# Matching Charge and Shape on a DUF4440 Domain: A Three-Helix Minibinder

## The target and its site

The target is a DUF4440 domain-containing protein from *Roseomonas nepalensis*; the name marks a family of domains whose function was unassigned when it was catalogued. The structures and binding effects described here were all computed, and none was measured in a laboratory.

Target sequence: MAVKAGTPVAPEDIALIRDWFARLAEHVRAVDFAPARALFAEDFIAFGTHTDFMNGRDNAEANQWRRVWPTIDGFTWRLDGVQAVVSPDRLHATGMAVWDSTGYREDGSPFDRLGRATVTFARETIGDPWVATHTHMSLFRGTPEVSHGRKPSRS

The site lies mostly on the target's strands, with contributions from neighboring loops and one helix residue, Arg29. It is chemically mixed. Asp73, Asp100, Asp107 and Asp112 supply negative charge, Arg105 and Arg150 supply positive charge, and Pro110 and Phe111 form a nonpolar patch. Thr76, Thr102 and Tyr104 add smaller polar or aromatic surfaces.

The binder is a 92-residue minibinder with an opening loop and three helices.

Starting binder sequence: SPFANDPNYRKPTREGVGEAREWLLRRLRELEAGEMSAERKAQYLEIVERLLAHYRYALAEAANDDDDGPDAPDPDDVRELIALAEYVRPRL

Backbone model:
């Protein structure tokens, strides 16, 4: 049989992948690291938007999330456009999505900070929430790589 | 002034004014096309309010300073940016 890429096995598996993306975006917008950690395996492997390997959830939080999330606004996945491939045993998956966000230049002027991600997932039992095992984030070409803005205190 | 001692404040640049103008024009095109969700409107409204506060402050400071350096924007370009932001804001 020919190998095929984009035929999901079950609609509920894709729904859970979309839910994972939605939950992550909520945490990014809120700059809320503690609940975001539950979305990632302790030993997950990251590529950042402009970094090589970051091995481990603690490493990604310290060196990527905490440096980027406070500097952008409006992080949102195009959830209807999420594409996924799920393994035959339904315990591994790959999800692919495009995001929108707003970044800021050093003088505070805004720019559209668009990109795409490939995320691999695993779970122990069919029906469980997906947990990320690898993320690769890349900005669209021509996007400034650094956002300099700080979110003002809102409290 | 809310900006006078703000550690996050940066003086506008000519390039930054241009980028902010293009950003606002993209939002206006999305609004005219009916392509902006209510959630996005609320998010962008906050950004536009911050832009207005920032550039109004910057324009007032430029009036009190004859030379802001080689990267300083033309005050007329800042006034035009403010007018554009004022035009976009009620549509959000």
């Amino acid at each position: 049989m020919a190998v095929k890429a984009g035929t999901p096995v079950a609609p509920e598996d894709i729904a859970l992948i979309r839910d994972w993306f939605a939950r992550l975006a909520e945490h990014v917008r809120a700059v809320d690291f503690a609940p975001a950690r539950a979305l990632f395996a302790e030993d997950f492997i990251a590529f950042g938007t402009h970094t090589d390997f970051m091995n481990g959830r603690d490493n990604a939080e310290a060196n990527q999330w905490r440096r980027v999330w406070p500097t952008i606004d409006g992080f949102t996945w195009r959830l209807d456009g999420v594409q996924a491939v799920v393994s035959p045993d339904r315990l591994h998956a790959t999800g692919m999505a495009v995001w929108d966000s707003t970044g800021y230049r050093e003088d505070g002027s805004p720019f559209d900070r668009l990109g795409r991600a490939t995320v691999t997932f695993a779970r122990e039992t069919i029906g469980d929430p997906w947990v990320a095992t690898h993320t690769h984030m890349s900005l669209f070409r021509g996007t400034p790589e650094v956002s300099h803005g700080r979110k003002p205190s809102r409290s | 002034s809310p900006f006078a001692n703000d550690p996050n404040y940066r003086k506008p640049t000519r390039e930054g004014v241009g980028e902010a103008r293009e950003w606002l024009l993209r939002r206006l095109r999305e609004l005219e096309a009916g392509e902006m969700s209510a959630e996005r409107k609320a998010q962008y409204l906050e950004i536009v309010e911050r832009l207005l506060a920032h550039y109004r402050y910057a324009l007032a400071e430029a009036a009190n300073d004859d030379d802001d350096g080689p990267d300083a924007p033309d005050p007329d370009d800042v006034r035009e940016l403010i007018a554009l932001a004022e035009y976009v804001r009620p549509r959000l």

In the starting model, binder Arg10 and Thr13, both in the opening loop, met target Asp107. On helix 1, Glu15 paired with target Arg105, Trp23 covered target Pro110 and Phe111, and Arg26 and Arg27 both formed salt bridges with target Asp112. On helix 2, Arg40 reached target Gly74, while Ile47 and Leu51 lay against target Pro110. This design was the first running best.

## The charged faces of helices 1 and 2

The E15M + E46R variant was built from the running best. Toward the target, it was predicted to be the weaker binder, by a large margin. In the running best, binder Glu15 on helix 1 formed a salt bridge with target Arg105, and binder Glu46 on helix 2 formed one with target Arg154. Neither new side chain could be placed reliably. Methionine carries no charge to offer Arg105, and arginine would set like charge toward Arg154, so lost charge pairing is a reasonable inference, though the two swaps cannot be separated. The starting design stayed the running best.

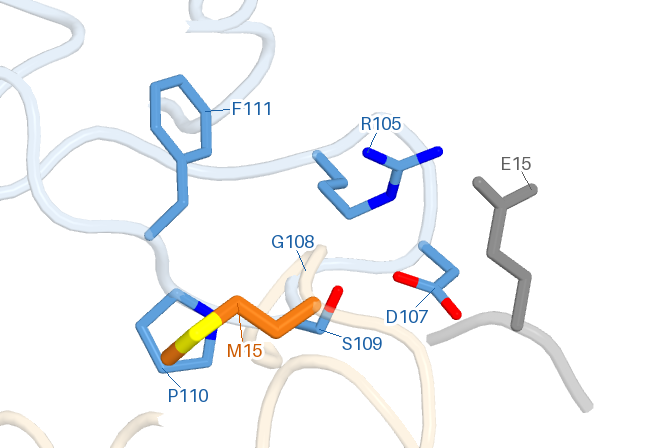
Close-up of E15M laid onto the earlier design's pose, with the old side chain in gray, the new one in orange and target residues, including Arg105 and Pro110, in blue. In every panel, a dashed line is a polar contact in that particular model; the text follows the consensus of the predictions, so the two can differ.

Here R40E, a swap on helix 2, was predicted to lower binding, again by a large margin. Binder Arg40 had used its side chain to hydrogen-bond the backbone of target Gly74. Glu40 kept no lasting contact with the target, and the whole binder settled into a shifted pose. The swap reversed the charge in a region that includes target Asp100, which probably made a negative side chain unwelcome. Arg40 was retained.

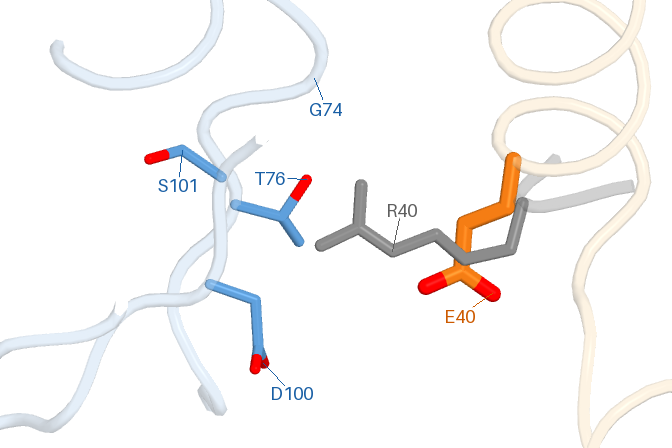
Close-up of R40E beside target Gly74, Thr76, Asp100 and Ser101.

Once R27T was made on helix 1, the binder was expected to grip the target far more loosely than the running best did. Binder Arg27 had formed a salt bridge with target Asp112. The position of Thr27 was uncertain in the model, but threonine is shorter and uncharged, so it could not replace that salt bridge. The loss of charge is the likely reason, even with Arg26 still nearby to face the same aspartate. The running best did not change.

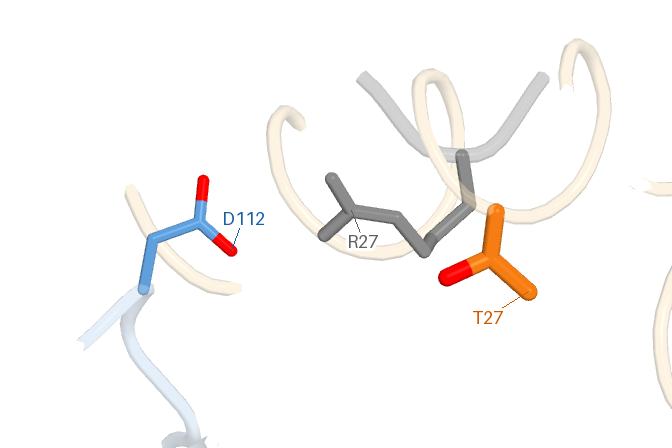
Close-up of R27T beside target Asp112.

The K11H + E15W variant was built from the running best. Toward the target, it was predicted to be much the weaker binder. Binder Lys11, in the opening loop, had made only slight contact with target Asp107, whereas Glu15 held its salt bridge with target Arg105. Neither replacement had a dependable position. Tryptophan brings bulk and an aromatic ring but no negative charge, so it could not have restored the pairing with Arg105. That may explain the drop, though the histidine's share is unknown. The starting design was kept.

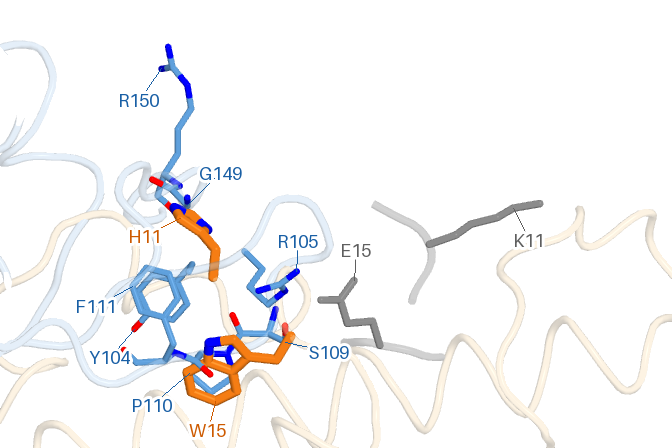
Close-up of K11H and E15W laid onto the earlier design's pose, near target residues including Arg105, Pro110 and Arg150.

## The start of helix 1 and target Asp107

Here G16P was predicted to lower binding greatly. Binder Gly16, near the start of helix 1, had lain at the edge of target Asp107 and Ser109. Pro16 made fuller contact, touching target Arg105 and Asp107, and binder Tyr55 gained a hydrogen bond to target Ser109. Those additions point the opposite way from the outcome, so the contacts do not explain it. Glycine stayed at position 16.

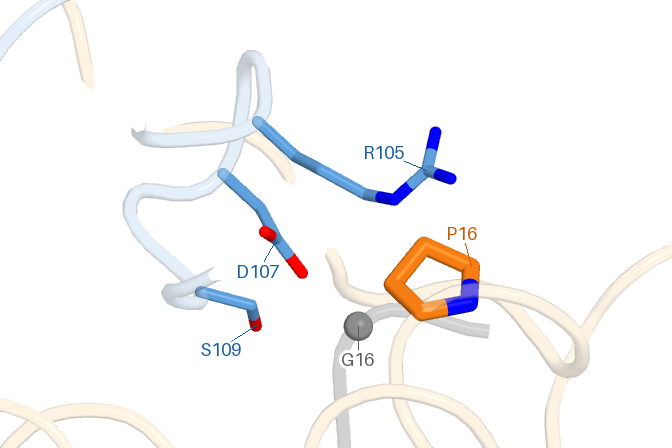
Close-up of G16P beside target Arg105, Asp107 and Ser109.

Once E15D + R40E was made, the binder was modelled as gripping the target far more loosely than the running best did. On helix 1, Asp15 kept the negative charge of Glu15 but is shorter, and it only grazed target Arg105 where the glutamate had formed a salt bridge. On helix 2, Glu40 again lost the hydrogen bond to the backbone of target Gly74, and the pose moved. Since R40E alone had already been predicted to be very harmful, it could account for much of this result; the effect of E15D remains unresolved. Neither swap was carried forward.

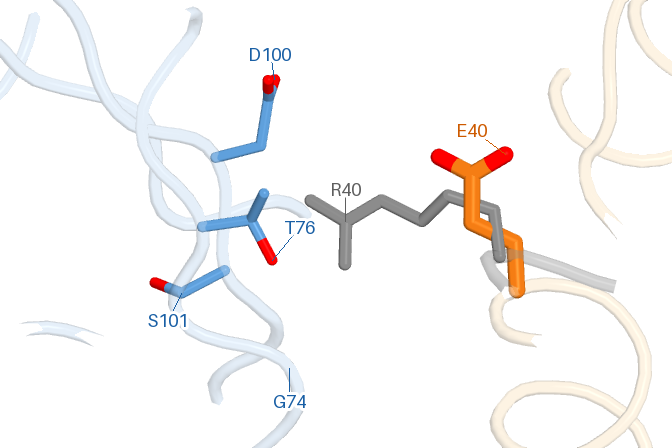
Close-up of R40E, from the variant that also carries E15D, beside target Gly74, Thr76, Asp100 and Ser101.

The G16S + H54F variant was built from the running best. Toward the target, it was predicted to be the weaker binder, by a clear margin. Ser16 on helix 1 gained a hydrogen bond to target Asp107, where Gly16 had been only marginally involved. On helix 2, His54 had just touched the same aspartate, and Phe54 lay more fully against it. A nonpolar ring is a poor chemical match for a charged aspartate, which may have outweighed the new hydrogen bond, but the pair was never split. Gly16 and His54 both stayed.

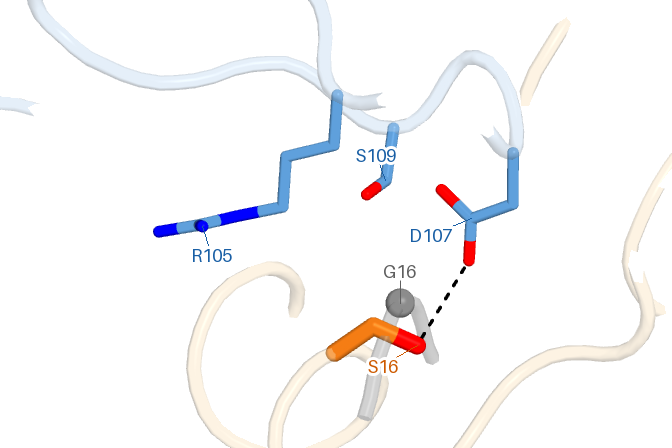
Close-up of G16S beside target Arg105, Asp107 and Ser109.

Here R10Q, in the opening loop, was predicted to keep binding about steady. Arg10 and Gln10 rested against the same two target residues, Glu106 and Asp107. The arginine's positive charge apparently added little at this spot, since an uncharged polar side chain of fair length served about as well. With no clear gain, the running best kept Arg10.

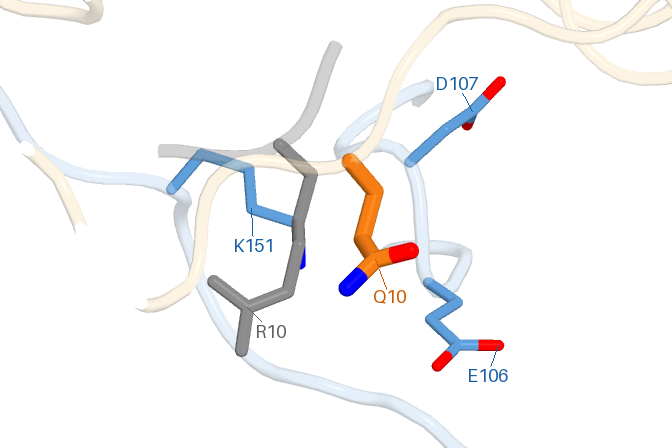
Close-up of R10Q beside target Glu106, Asp107 and Lys151.

## Target Asp112 and the Pro110 patch

Once R27D was made on helix 1, the binder was predicted to grip the target far more loosely than the running best did. The salt bridge from binder Arg27 to target Asp112 had nothing to replace it, and the new side chain's position was not reliable. Aspartate places a negative charge where the target already has one, so repulsion is a plausible cause. Together with R27T, this result suggests that position 27 needs a positive charge. Arg27 remained.

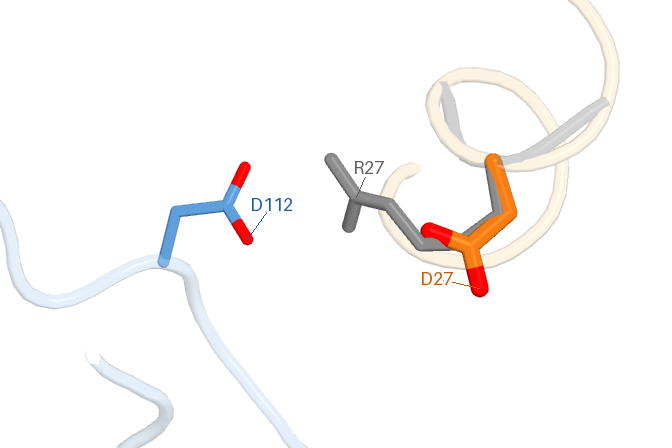
Close-up of R27D laid onto the earlier design's pose, beside target Asp112.

The L51F variant was built from the running best. Toward the target, it was predicted to be neither clearly stronger nor clearly weaker. Leu51 and Phe51, on helix 2, both lay against target Pro110, though neighboring Ile47 gave up its own contact with that proline. Both side chains are large and nonpolar, which probably explains why either suited the patch. The running best kept Leu51.

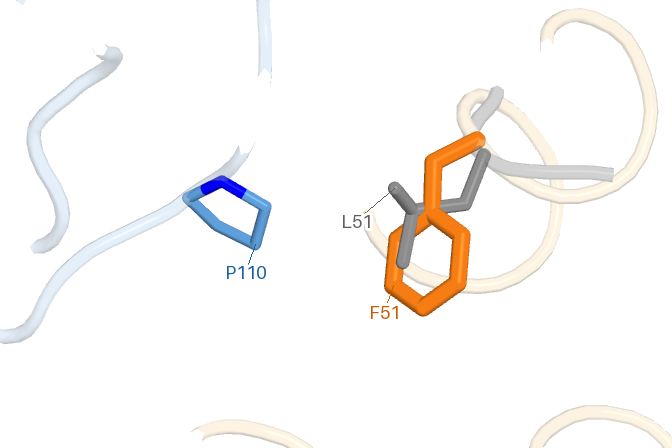
Close-up of L51F beside target Pro110.

Here P12F + I47L was predicted to lower binding by a large margin. Binder Pro12, in the opening loop, had brushed target Asp107, while Ile47 on helix 2 had lain against target Thr102 and Pro110. Neither new side chain was placed with confidence. Leucine is as nonpolar as isoleucine, so polarity does not explain the loss, and the contacts cannot show which swap was responsible. Both original residues stayed.

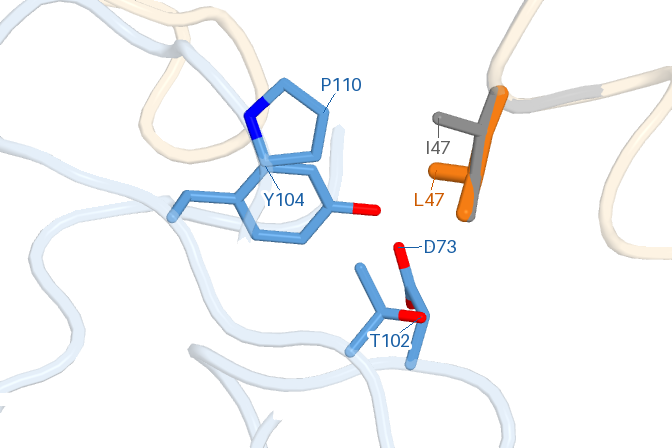
Close-up of I47L laid onto the earlier design's pose, beside target Asp73, Thr102, Tyr104 and Pro110.

## Helix 3 and the opening loop

Once P90A was made on helix 3, the binder was predicted to grip the target more tightly than the running best did. Neither Pro90 nor Ala90 had a lasting contact with the target. Elsewhere, binder Thr13 came to rest against target Asp107, Trp23 reached target Thr102, and Glu39 formed a salt bridge with target Arg29, while Ile47 left target Pro110. These changes fit a better interface, but they do not show how so distant a swap produced it. The P90A design became the new running best.

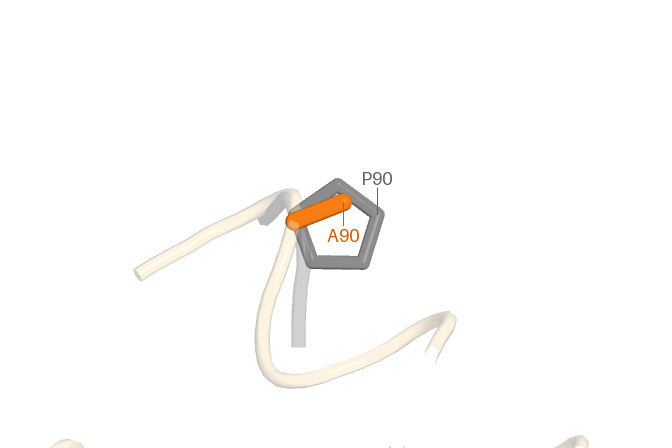
Close-up of P90A on helix 3, with no target residue near enough to be drawn.

The N8G + R27K variant was built from the running best. Toward the target, it was predicted to be the stronger binder, by a clear margin. In the opening loop, Asn8 had skirted target Lys151, and Gly8 skirted target Arg150 instead. On helix 1, Lys27 preserved the salt bridge with target Asp112, as its positive charge would allow. Around them, the backbone of binder Gly16 gained a hydrogen bond to target Asp107, Glu39 touched target Thr76, and Arg40 formed a salt bridge with target Asp100; Arg50 lost a hydrogen bond to target Tyr104. Extra charge pairing may have helped, but the credit cannot be divided between the swaps. Both were carried forward in a new running best.

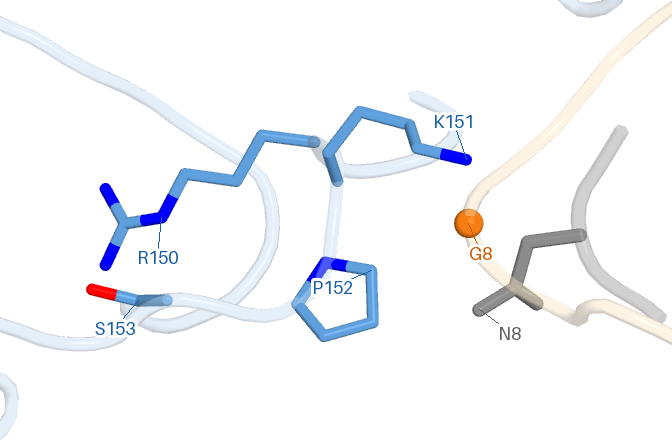
Close-up of N8G beside target Arg150, Lys151, Pro152 and Ser153.

## The loop and the middle of the helices

Here G8N + Q43H was predicted to lower binding by a large margin. Asn8, restored in the opening loop, lay against target Pro152. On helix 2, His43 still touched target Gly74 and added contact with Asp73 and a hydrogen bond to Thr102. Yet the pose shifted, binder Thr13 lost its contacts with target Asp107, and binder Glu30 came near target Asp112, a pairing of like charges. Those losses may have outweighed the local gains, but neither swap can be blamed alone. Gly8 and Gln43 were retained.

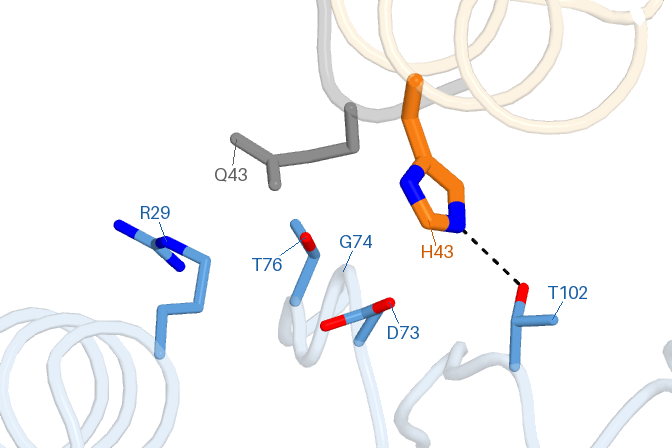
Close-up of Q43H beside target Arg29, Asp73, Gly74, Thr76 and Thr102.

Once D6A + A20L was made, the binder was predicted to grip the target far more loosely than the running best did. Position 6, in the opening loop, had no lasting target contact before or after. On helix 1, Ala20 and Leu20 both met target Pro110. Elsewhere, binder Thr13 lost its backbone hydrogen bond to target Asp107, Tyr44 lost its hydrogen bond to target Asp100, and Glu30 again approached target Asp112. The larger leucine may have crowded the patch, though D6A was not tested apart from it. The running best kept Asp6 and Ala20.

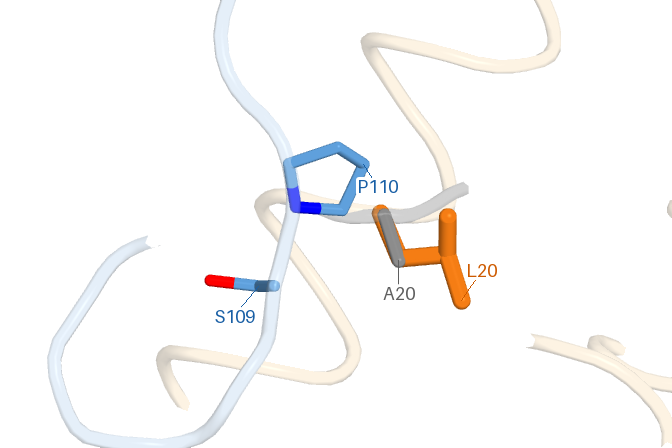
Close-up of A20L beside target Ser109 and Pro110.

The overall best was therefore the design carrying N8G, R27K and P90A, which was predicted to bind far more tightly than the starting design.

Final binder sequence: SPFANDPGYRKPTREGVGEAREWLLRKLRELEAGEMSAERKAQYLEIVERLLAHYRYALAEAANDDDDGPDAPDPDDVRELIALAEYVRARL

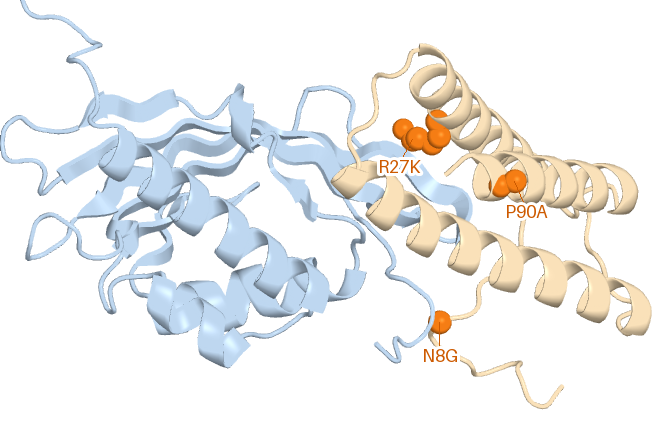
The whole final complex, with the target in pale blue, the binder in pale orange and the side chains that differ from the start shown as orange spheres.

## What this target wants from a binder

The predictions favor a binder that answers the target's charges and covers its nonpolar patch. Position 27 needs a positive side chain facing target Asp112: threonine and aspartate were each predicted to be very harmful, while lysine kept the salt bridge within an improved pair. Arginine is favored at position 40, where it pairs with target Asp100 in the final model; glutamate should be avoided there.

Facing target Arg105, negative charge looks useful. Glu19 supplies it in the final model, and every variant that replaced Glu15 was predicted to be weaker, though always with a second swap present. Near target Asp107, Thr13 and the backbone of Gly16 make the key contacts. Proline at 16 is best avoided, and serine remains in doubt because it was tried only alongside H54F. Position 10 tolerates arginine or glutamine.

Against target Pro110, position 51 accepts leucine or phenylalanine, and Trp23 spans the proline and Phe111. Small Ala20 and the original Ile47 and Gln43 are the safer choices, although their replacements were tested only in pairs. Glycine at position 8 is favored with similar caution. Alanine at position 90 is favored over proline, for reasons the contacts do not reveal. Finally, added contacts alone are a poor guide: several variants gained them and were still predicted to bind less well.